# Designing a minibinder for the molybdopterin synthase sulfur carrier subunit

The target was the molybdopterin synthase sulfur carrier subunit from Planctomycetota.

Target sequence: MQHLSDADRRRGRQTHLAPRPVPRAGLRPHARTGRPPQETHSRSGIIMIFHVRLFARARDLGGADHAALDLPNGATVADMRRRLVALHPQLADLAGKCAVAVDAEFADDNRVLTEGAEIALLPPVSGG

Starting binder: MSSKEERKMERLKRRRERFLVKARIYITEMQEVLKSPDKKKIRKAFKKKAKKYEELVKDYEELKKSFPDDKSLDFLLKLMLEIQKVRERLN

Folding the sequences together gives this model.
Amino acid sequence: MQHLSDADRRRGRQTHLAPRPVPRAGLRPHARTGRPPQETHSRSGIIMIFHVRLFARARDLGGADHAALDLPNGATVADMRRRLVALHPQLADLAGKCAVAVDAEFADDNRVLTEGAEIALLPPVSGG
Amino acid sequence: MSSKEERKMERLKRRRERFLVKARIYITEMQEVLKSPDKKKIRKAFKKKAKKYEELVKDYEELKKSFPDDKSLDFLLKLMLEIQKVRERLN
Repeated sequence: MQHLSDADRRRGRQTHLAPRPVPRAGLRPHARTGRPPQETHSRSGIIMIFHVRLFARARDLGGADHAALDLPNGATVADMRRRLVALHPQLADLAGKCAVAVDAEFADDNRVLTEGAEIALLPPVSGG
Repeated sequence: MSSKEERKMERLKRRRERFLVKARIYITEMQEVLKSPDKKKIRKAFKKKAKKYEELVKDYEELKKSFPDDKSLDFLLKLMLEIQKVRERLN
């Protein structure tokens, strides 16, 4: 049975079952009810907010010193660039030209981002 | 090269990389502030980043011992020194 799945009578929602989380652990979200967090109570979990520091023209185009990006756990620098551009289309050309630093080290696009990472989008420096 | 020597070189390369990143951040932030006509804002930025500047100069001096011909280190130090000349004129 099994592989078609869903058979779903209609496709997506069939919800059968919500794949994985399931175990409803769900009930677990309340487990820490003692903590009045935070605004992140909006949803649970696996989506994290990363703040990317912007400088110079990127800051001007982004309209702020930082961009807040919602990304899933396990996202890479490449995913971060895509999300940044999705939220700030005017950065599309520049975002690919900037280096990315994570925790004060240059990071290539394959680097996985961890919670709490300090991320900066660094434009080229020039001087003369 | 032995495994021990490889790990030492990797640590040195990471230290160099961290300097390059931190120096670029310092330069970018200061070059942006220097565009402001507000001299009080500029003086405040130099005070706020004075410790960072001193740490970067110390890091440069140490890294040059291991990377004496590294033009990227020298280039970034040159830009940092050009920024400091502006501070001298604000006095």

Every structure and binding change here came from computational prediction, and none was observed in an experiment.

## Helix 1 and the target's F106 and F55

We began with E17L in the binder's first helix, where the glutamate lay against target F106, near the like charge of target E105. Scoring suggested far poorer binding, and the model could not place the binder reliably. Relieving a charge repulsion sounded attractive, but this site may have needed a polar group. The starting design remained our template, the best design so far.

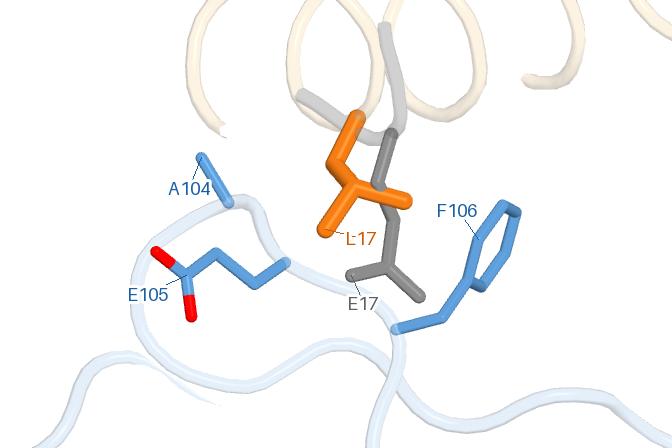
E17L near target A104, E105 and F106, with the old side chain gray, the new one orange and target residues blue. Dashes in these pictures mark polar contacts in a single prediction; only those that persist from model to model count as bonds in the text.

The second step was T28F, at a threonine that touched only target F55. With the template as the baseline, predicted affinity rose sharply. The binder settled a little differently, and the ring reached target F55, A56, L122, P123 and V125, although binder I25 let go of L122. A large aromatic group probably filled a hydrophobic patch that threonine had left mostly bare. We carried T28F forward.

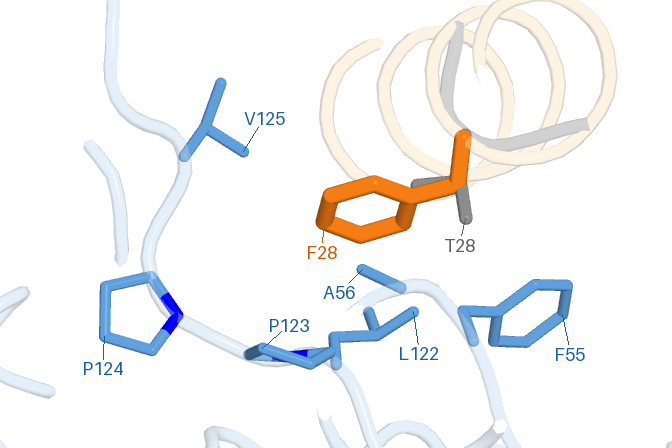
T28F among target F55, A56, L122, P123 and V125, with the old binder overlaid on the new pose.

Next came K13R with F28M. The lysine had no lasting partner on the target, while the phenylalanine covered that patch. This variant might well bind less tightly than the template, the model indicated. R13 found no partner either, and M28 kept target F55, L122 and P123 but missed A56 and V125. Thinner coverage was the likelier cause, though the substitutions were not separated.

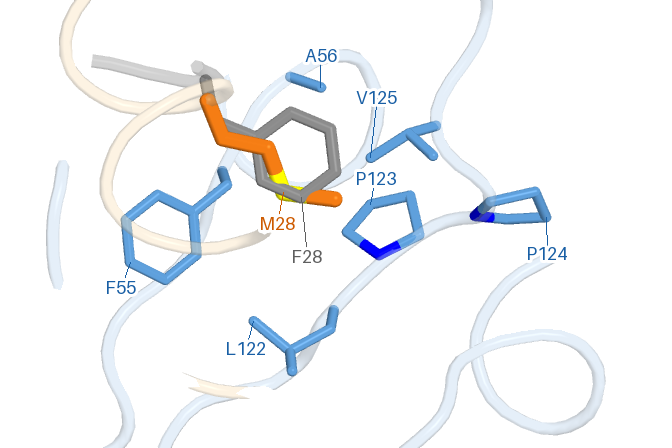
F28M beside target F55, A56, L122, P123 and V125.

Step four paired I25L with F28L, two binder positions that both leaned on target F55. Engineered into the template, they were predicted to loosen binding greatly. L25 added target L122, and L28 lost only A56. In the adjusted pose, binder I27 picked up target V125 and binder F75 left it. So much contact survived that shape may have mattered more: leucine lacks a ring's broad, flat face.

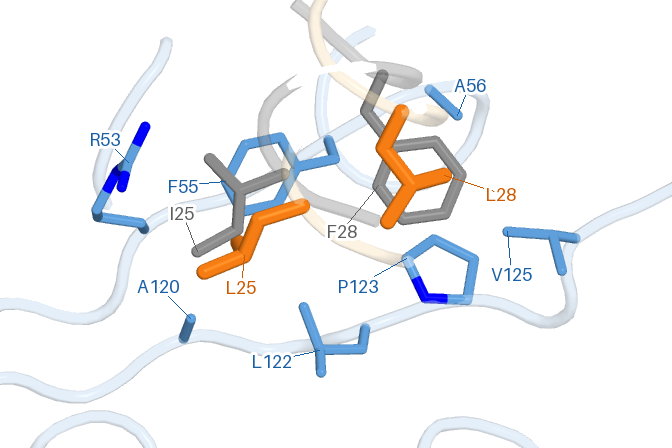
I25L and F28L near target F55, A56, L122, P123 and V125.

We then came to K13L with E17D. K13 stood clear of the target, and E17 rested on its F106. Scoring suggested essentially unchanged binding. L13 also stayed clear, and D17 still met F106, so a shorter acid seemed tolerable there. We kept the template.

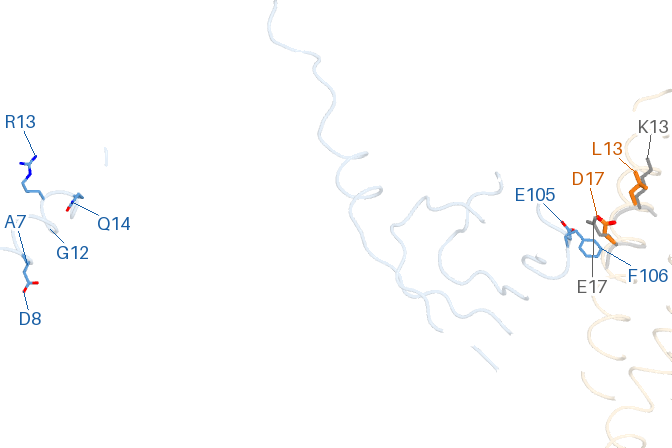
K13L and E17D, with target residues including R13, Q14, E105 and F106.

## Helix 3 and the region around target V125 and F106

Step six was S72K, at a helix 3 serine with no persistent hold on the target. Against the template, computed affinity fell. The lysine made no regular contact either, and although the binder moved somewhat, the contacts did not explain the loss.

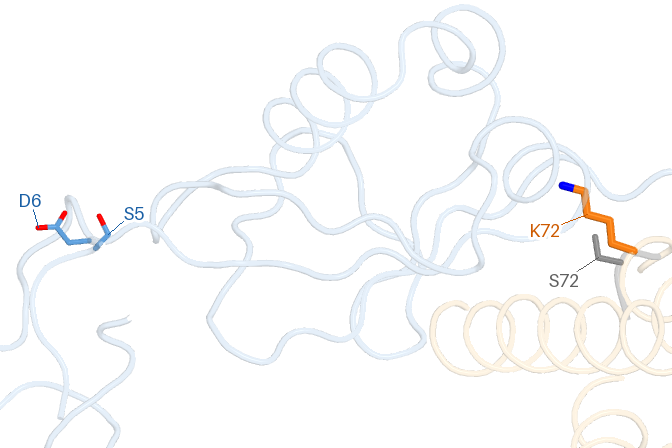
S72K with target S5 and D6.

Step seven combined E17S and F75K. The glutamate lay on target F106, and the phenylalanine on target V125 and G127. By the prediction, this variant might well bind more tightly than the template. Both new residues formed hydrogen bonds to the target's backbone, S17 at F106 and K75 at V125. Exposed backbone offers good partners for polar side chains, which may have explained the gain, but neither substitution could claim it alone. Both joined the template.

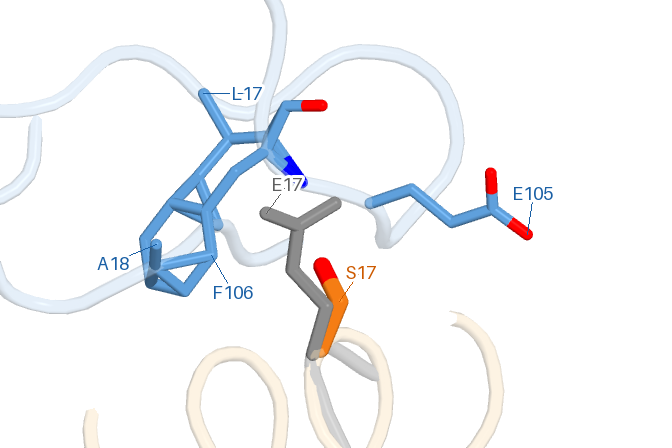
E17S near target E105 and F106, with the old binder superposed on the new pose.

Then came L20G, at a helix 1 leucine that sat against target F106. Built into the template, it tightened modelled binding. Glycine only grazed F106, and the binder adopted a different pose. That was surprising, since glycine gives up hydrophobic surface and usually destabilizes a helix. Perhaps removing bulk allowed a better overall fit. We kept L20G.

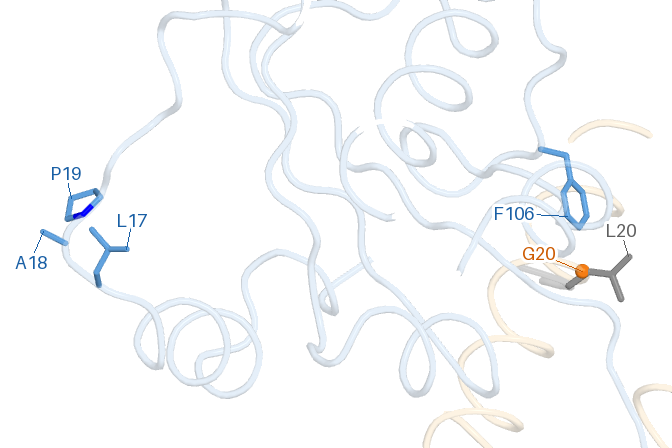
L20G with target L17, A18, P19 and F106.

## The target's R53 and the surrounding surface

Step nine made I25Q and E29Q. The isoleucine touched target F55, and the glutamate formed a salt bridge with target R53. Scoring suggested much poorer binding. Both glutamines lay against F55, and binder R14 gained packing with target E105, but the R53 bridge was gone. Losing that charge pair, putting polar groups against an aromatic ring, or both could have been responsible.

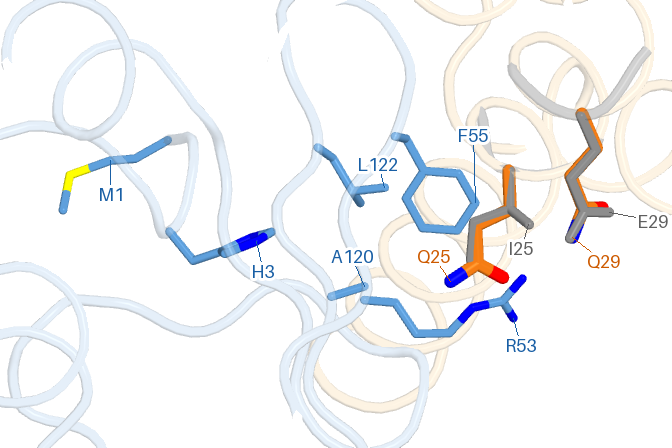
I25Q and E29Q near target R53, F55 and L122.

K49Y changed a helix 2 lysine that sat outside the interface. Predicted affinity stayed near the template's baseline. Tyrosine did not engage the target either, which probably explained the indifference, and we left it behind.

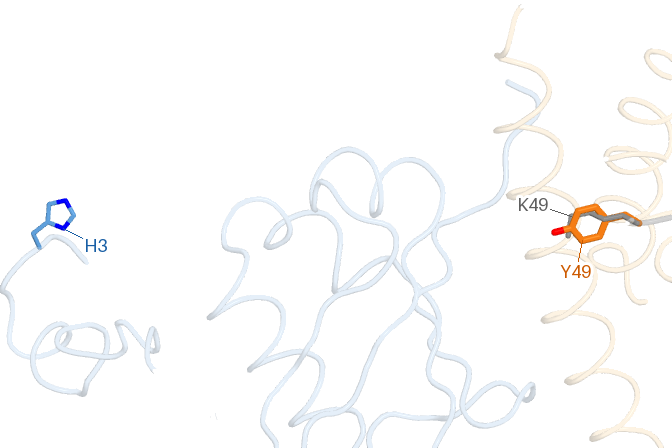
K49Y with target H3.

Step eleven joined V21T to L76F. The valine nestled among target A101, A104, E105, F106 and L122, and the leucine met target V125. The model indicated that this variant might well bind far less tightly than the template, and it gave no dependable arrangement of the complex. Threonine is about the size of valine, but its hydroxyl may have been costly in such a largely nonpolar site. This pair alone could not apportion the blame.

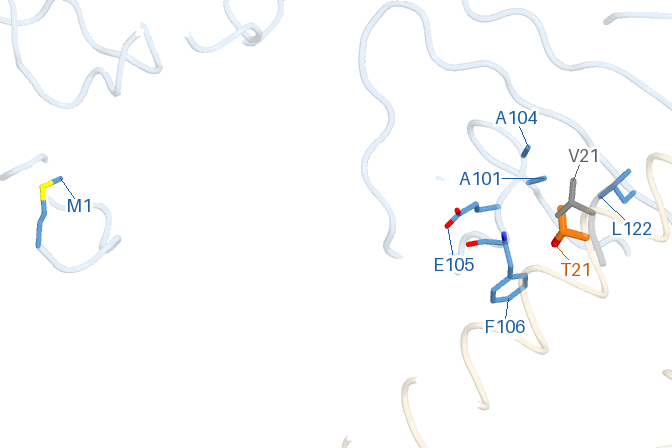
V21T among target A101, A104, E105, F106 and L122.

Next, E29R reversed the charge of the residue paired with target R53. Introduced into the template, it loosened predicted binding severely. Two arginines now sat close together. The binder shifted, losing the salt bridge from its R14 to target E105 and the hydrogen bond from its Q31 to the backbone of target S126. Turning attraction into repulsion was the natural explanation, consistent with the earlier loss that included E29Q.

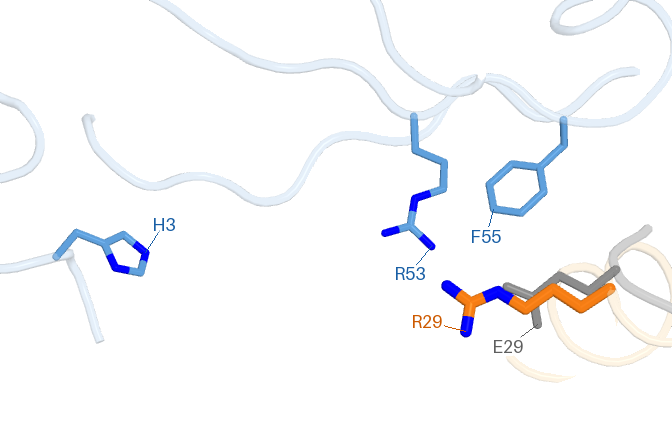
E29R beside target H3, R53 and F55.

## The hydrophobic contacts and their borders

Step thirteen was F28V with K48S. The ring spanned the patch from target F55 to V125, while the lysine had no stable target contact. Scoring suggested poorer binding. S48 stayed uninvolved, and V28 reached only target P123. Binder I25 and I27 picked up target L122 and V125, respectively, but binder L76 left V125, and R14 traded its salt bridge for simple packing. Most likely, the neighbors could not make up for the missing ring.

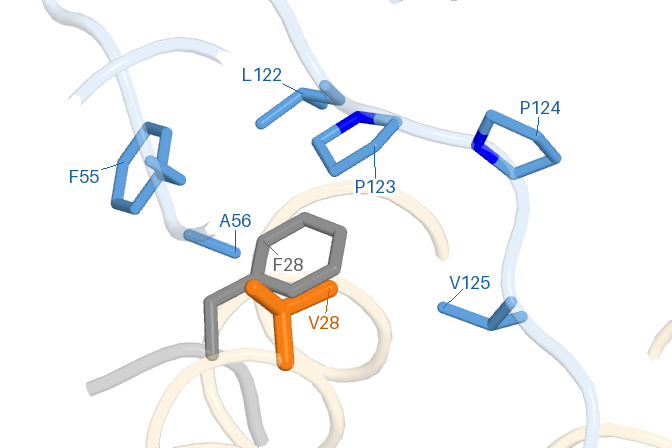
F28V near target F55, A56, L122, P123 and V125.

V21I and I25A followed, enlarging the residue tucked between target A101 and F106 and trimming the one on target F55. Relative to the template, computed affinity dropped steeply, and no trustworthy pose emerged. An extra carbon may have crowded a snug site, or alanine may have left F55 uncovered. We could not tell which.

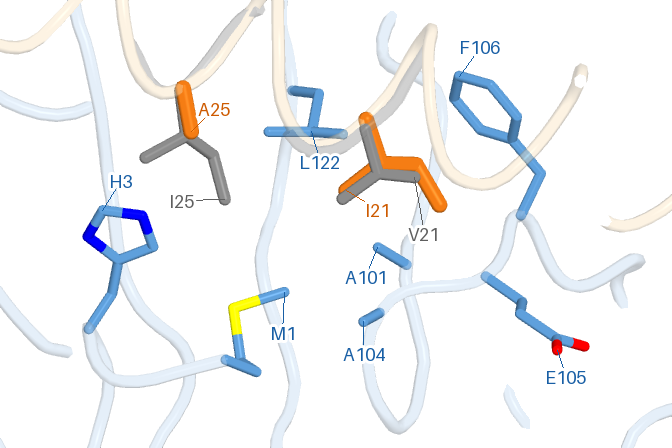
V21I and I25A near target A101, A104, F106 and L122, with the variant overlaid on the earlier design's pose.

S17W replaced the serine that hydrogen-bonded to the backbone of target F106. On its own, the model suggested, this substitution might well weaken binding drastically. Tryptophan lay against target L4 and F106, but the hydrogen bond vanished, as did that between binder Q31 and target S126 when the binder moved. As with leucine earlier, hydrophobic bulk seemed ill-suited to this position.

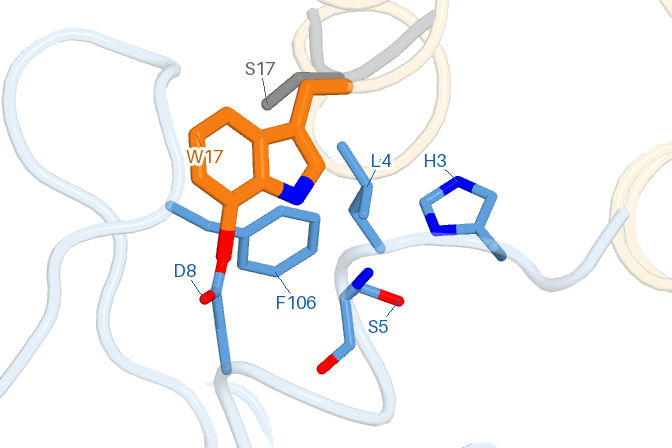
S17W near target L4 and F106, with the old binder laid over the new pose.

Step sixteen took L76F by itself, at the leucine touching target V125. Placed in the template, it was predicted to loosen binding. The ring still met V125, and binder R24 gained hydrogen bonds to the backbone of target L122 and P123, but Q31 lost its bond to target S126. The extra bulk may have disturbed that edge. The loss was smaller than with V21T alongside, suggesting that threonine had done harm of its own.

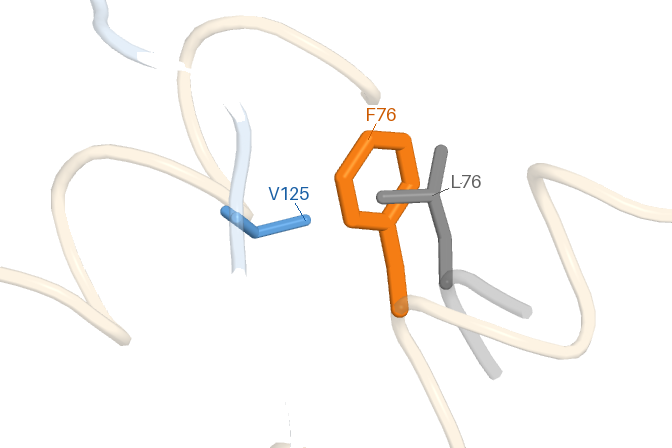
L76F beside target V125.

Step seventeen was S17N, again at the serine bonded to the backbone of target F106. Scoring suggested about the same binding. Asparagine preserved the hydrogen bond and also touched target E105 and F106. A compact polar group apparently sufficed, and serine stayed in the template.

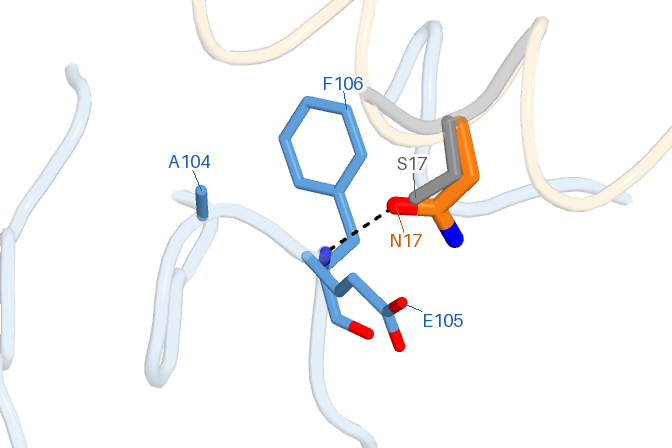
S17N near target A104, E105 and F106, with the old binder superposed on the new pose.

## The resulting complex

The best design carried E17S, L20G, T28F and F75K. It had a confidently modelled interface and was predicted to bind far better than the starting design.

Final binder: MSSKEERKMERLKRRRSRFGVKARIYIFEMQEVLKSPDKKKIRKAFKKKAKKYEELVKDYEELKKSFPDDKSLDKLLKLMLEIQKVRERLN

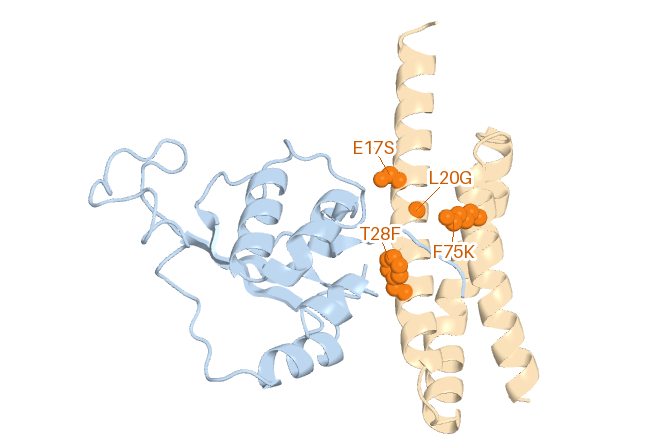
The whole final complex, with the target pale blue, the binder pale orange and the side chains that differed from the start as orange spheres.

## What this target wanted

The predictions favored a hydrophobic center on binder helix 1. Position 28 did best with phenylalanine, spread over target F55, A56, L122, P123 and V125. Threonine did much worse, and variants carrying methionine, leucine or valine also fell short. V21, beside target A101 and F106, and I25, on target F55, looked worth preserving, although each was changed only in pairs.

Around that center, the predictions favored complementary charges and backbone hydrogen bonds. Binder E29 paired with target R53, and the evidence supported keeping it acidic. Binder R14 and R18 paired with target E105, binder E32 with target R59, and binder Q31 with the backbone of target S126, though none of those was varied. Position 17 suited a small polar residue such as serine or asparagine, and position 20 did better with glycine than leucine. From helix 3, K75, L76 and L79 lay against target V125.

The things to avoid, by these predictions, were hydrophobic bulk at 17, a positive charge at 29, phenylalanine at 76 and, for unclear reasons, lysine at 72.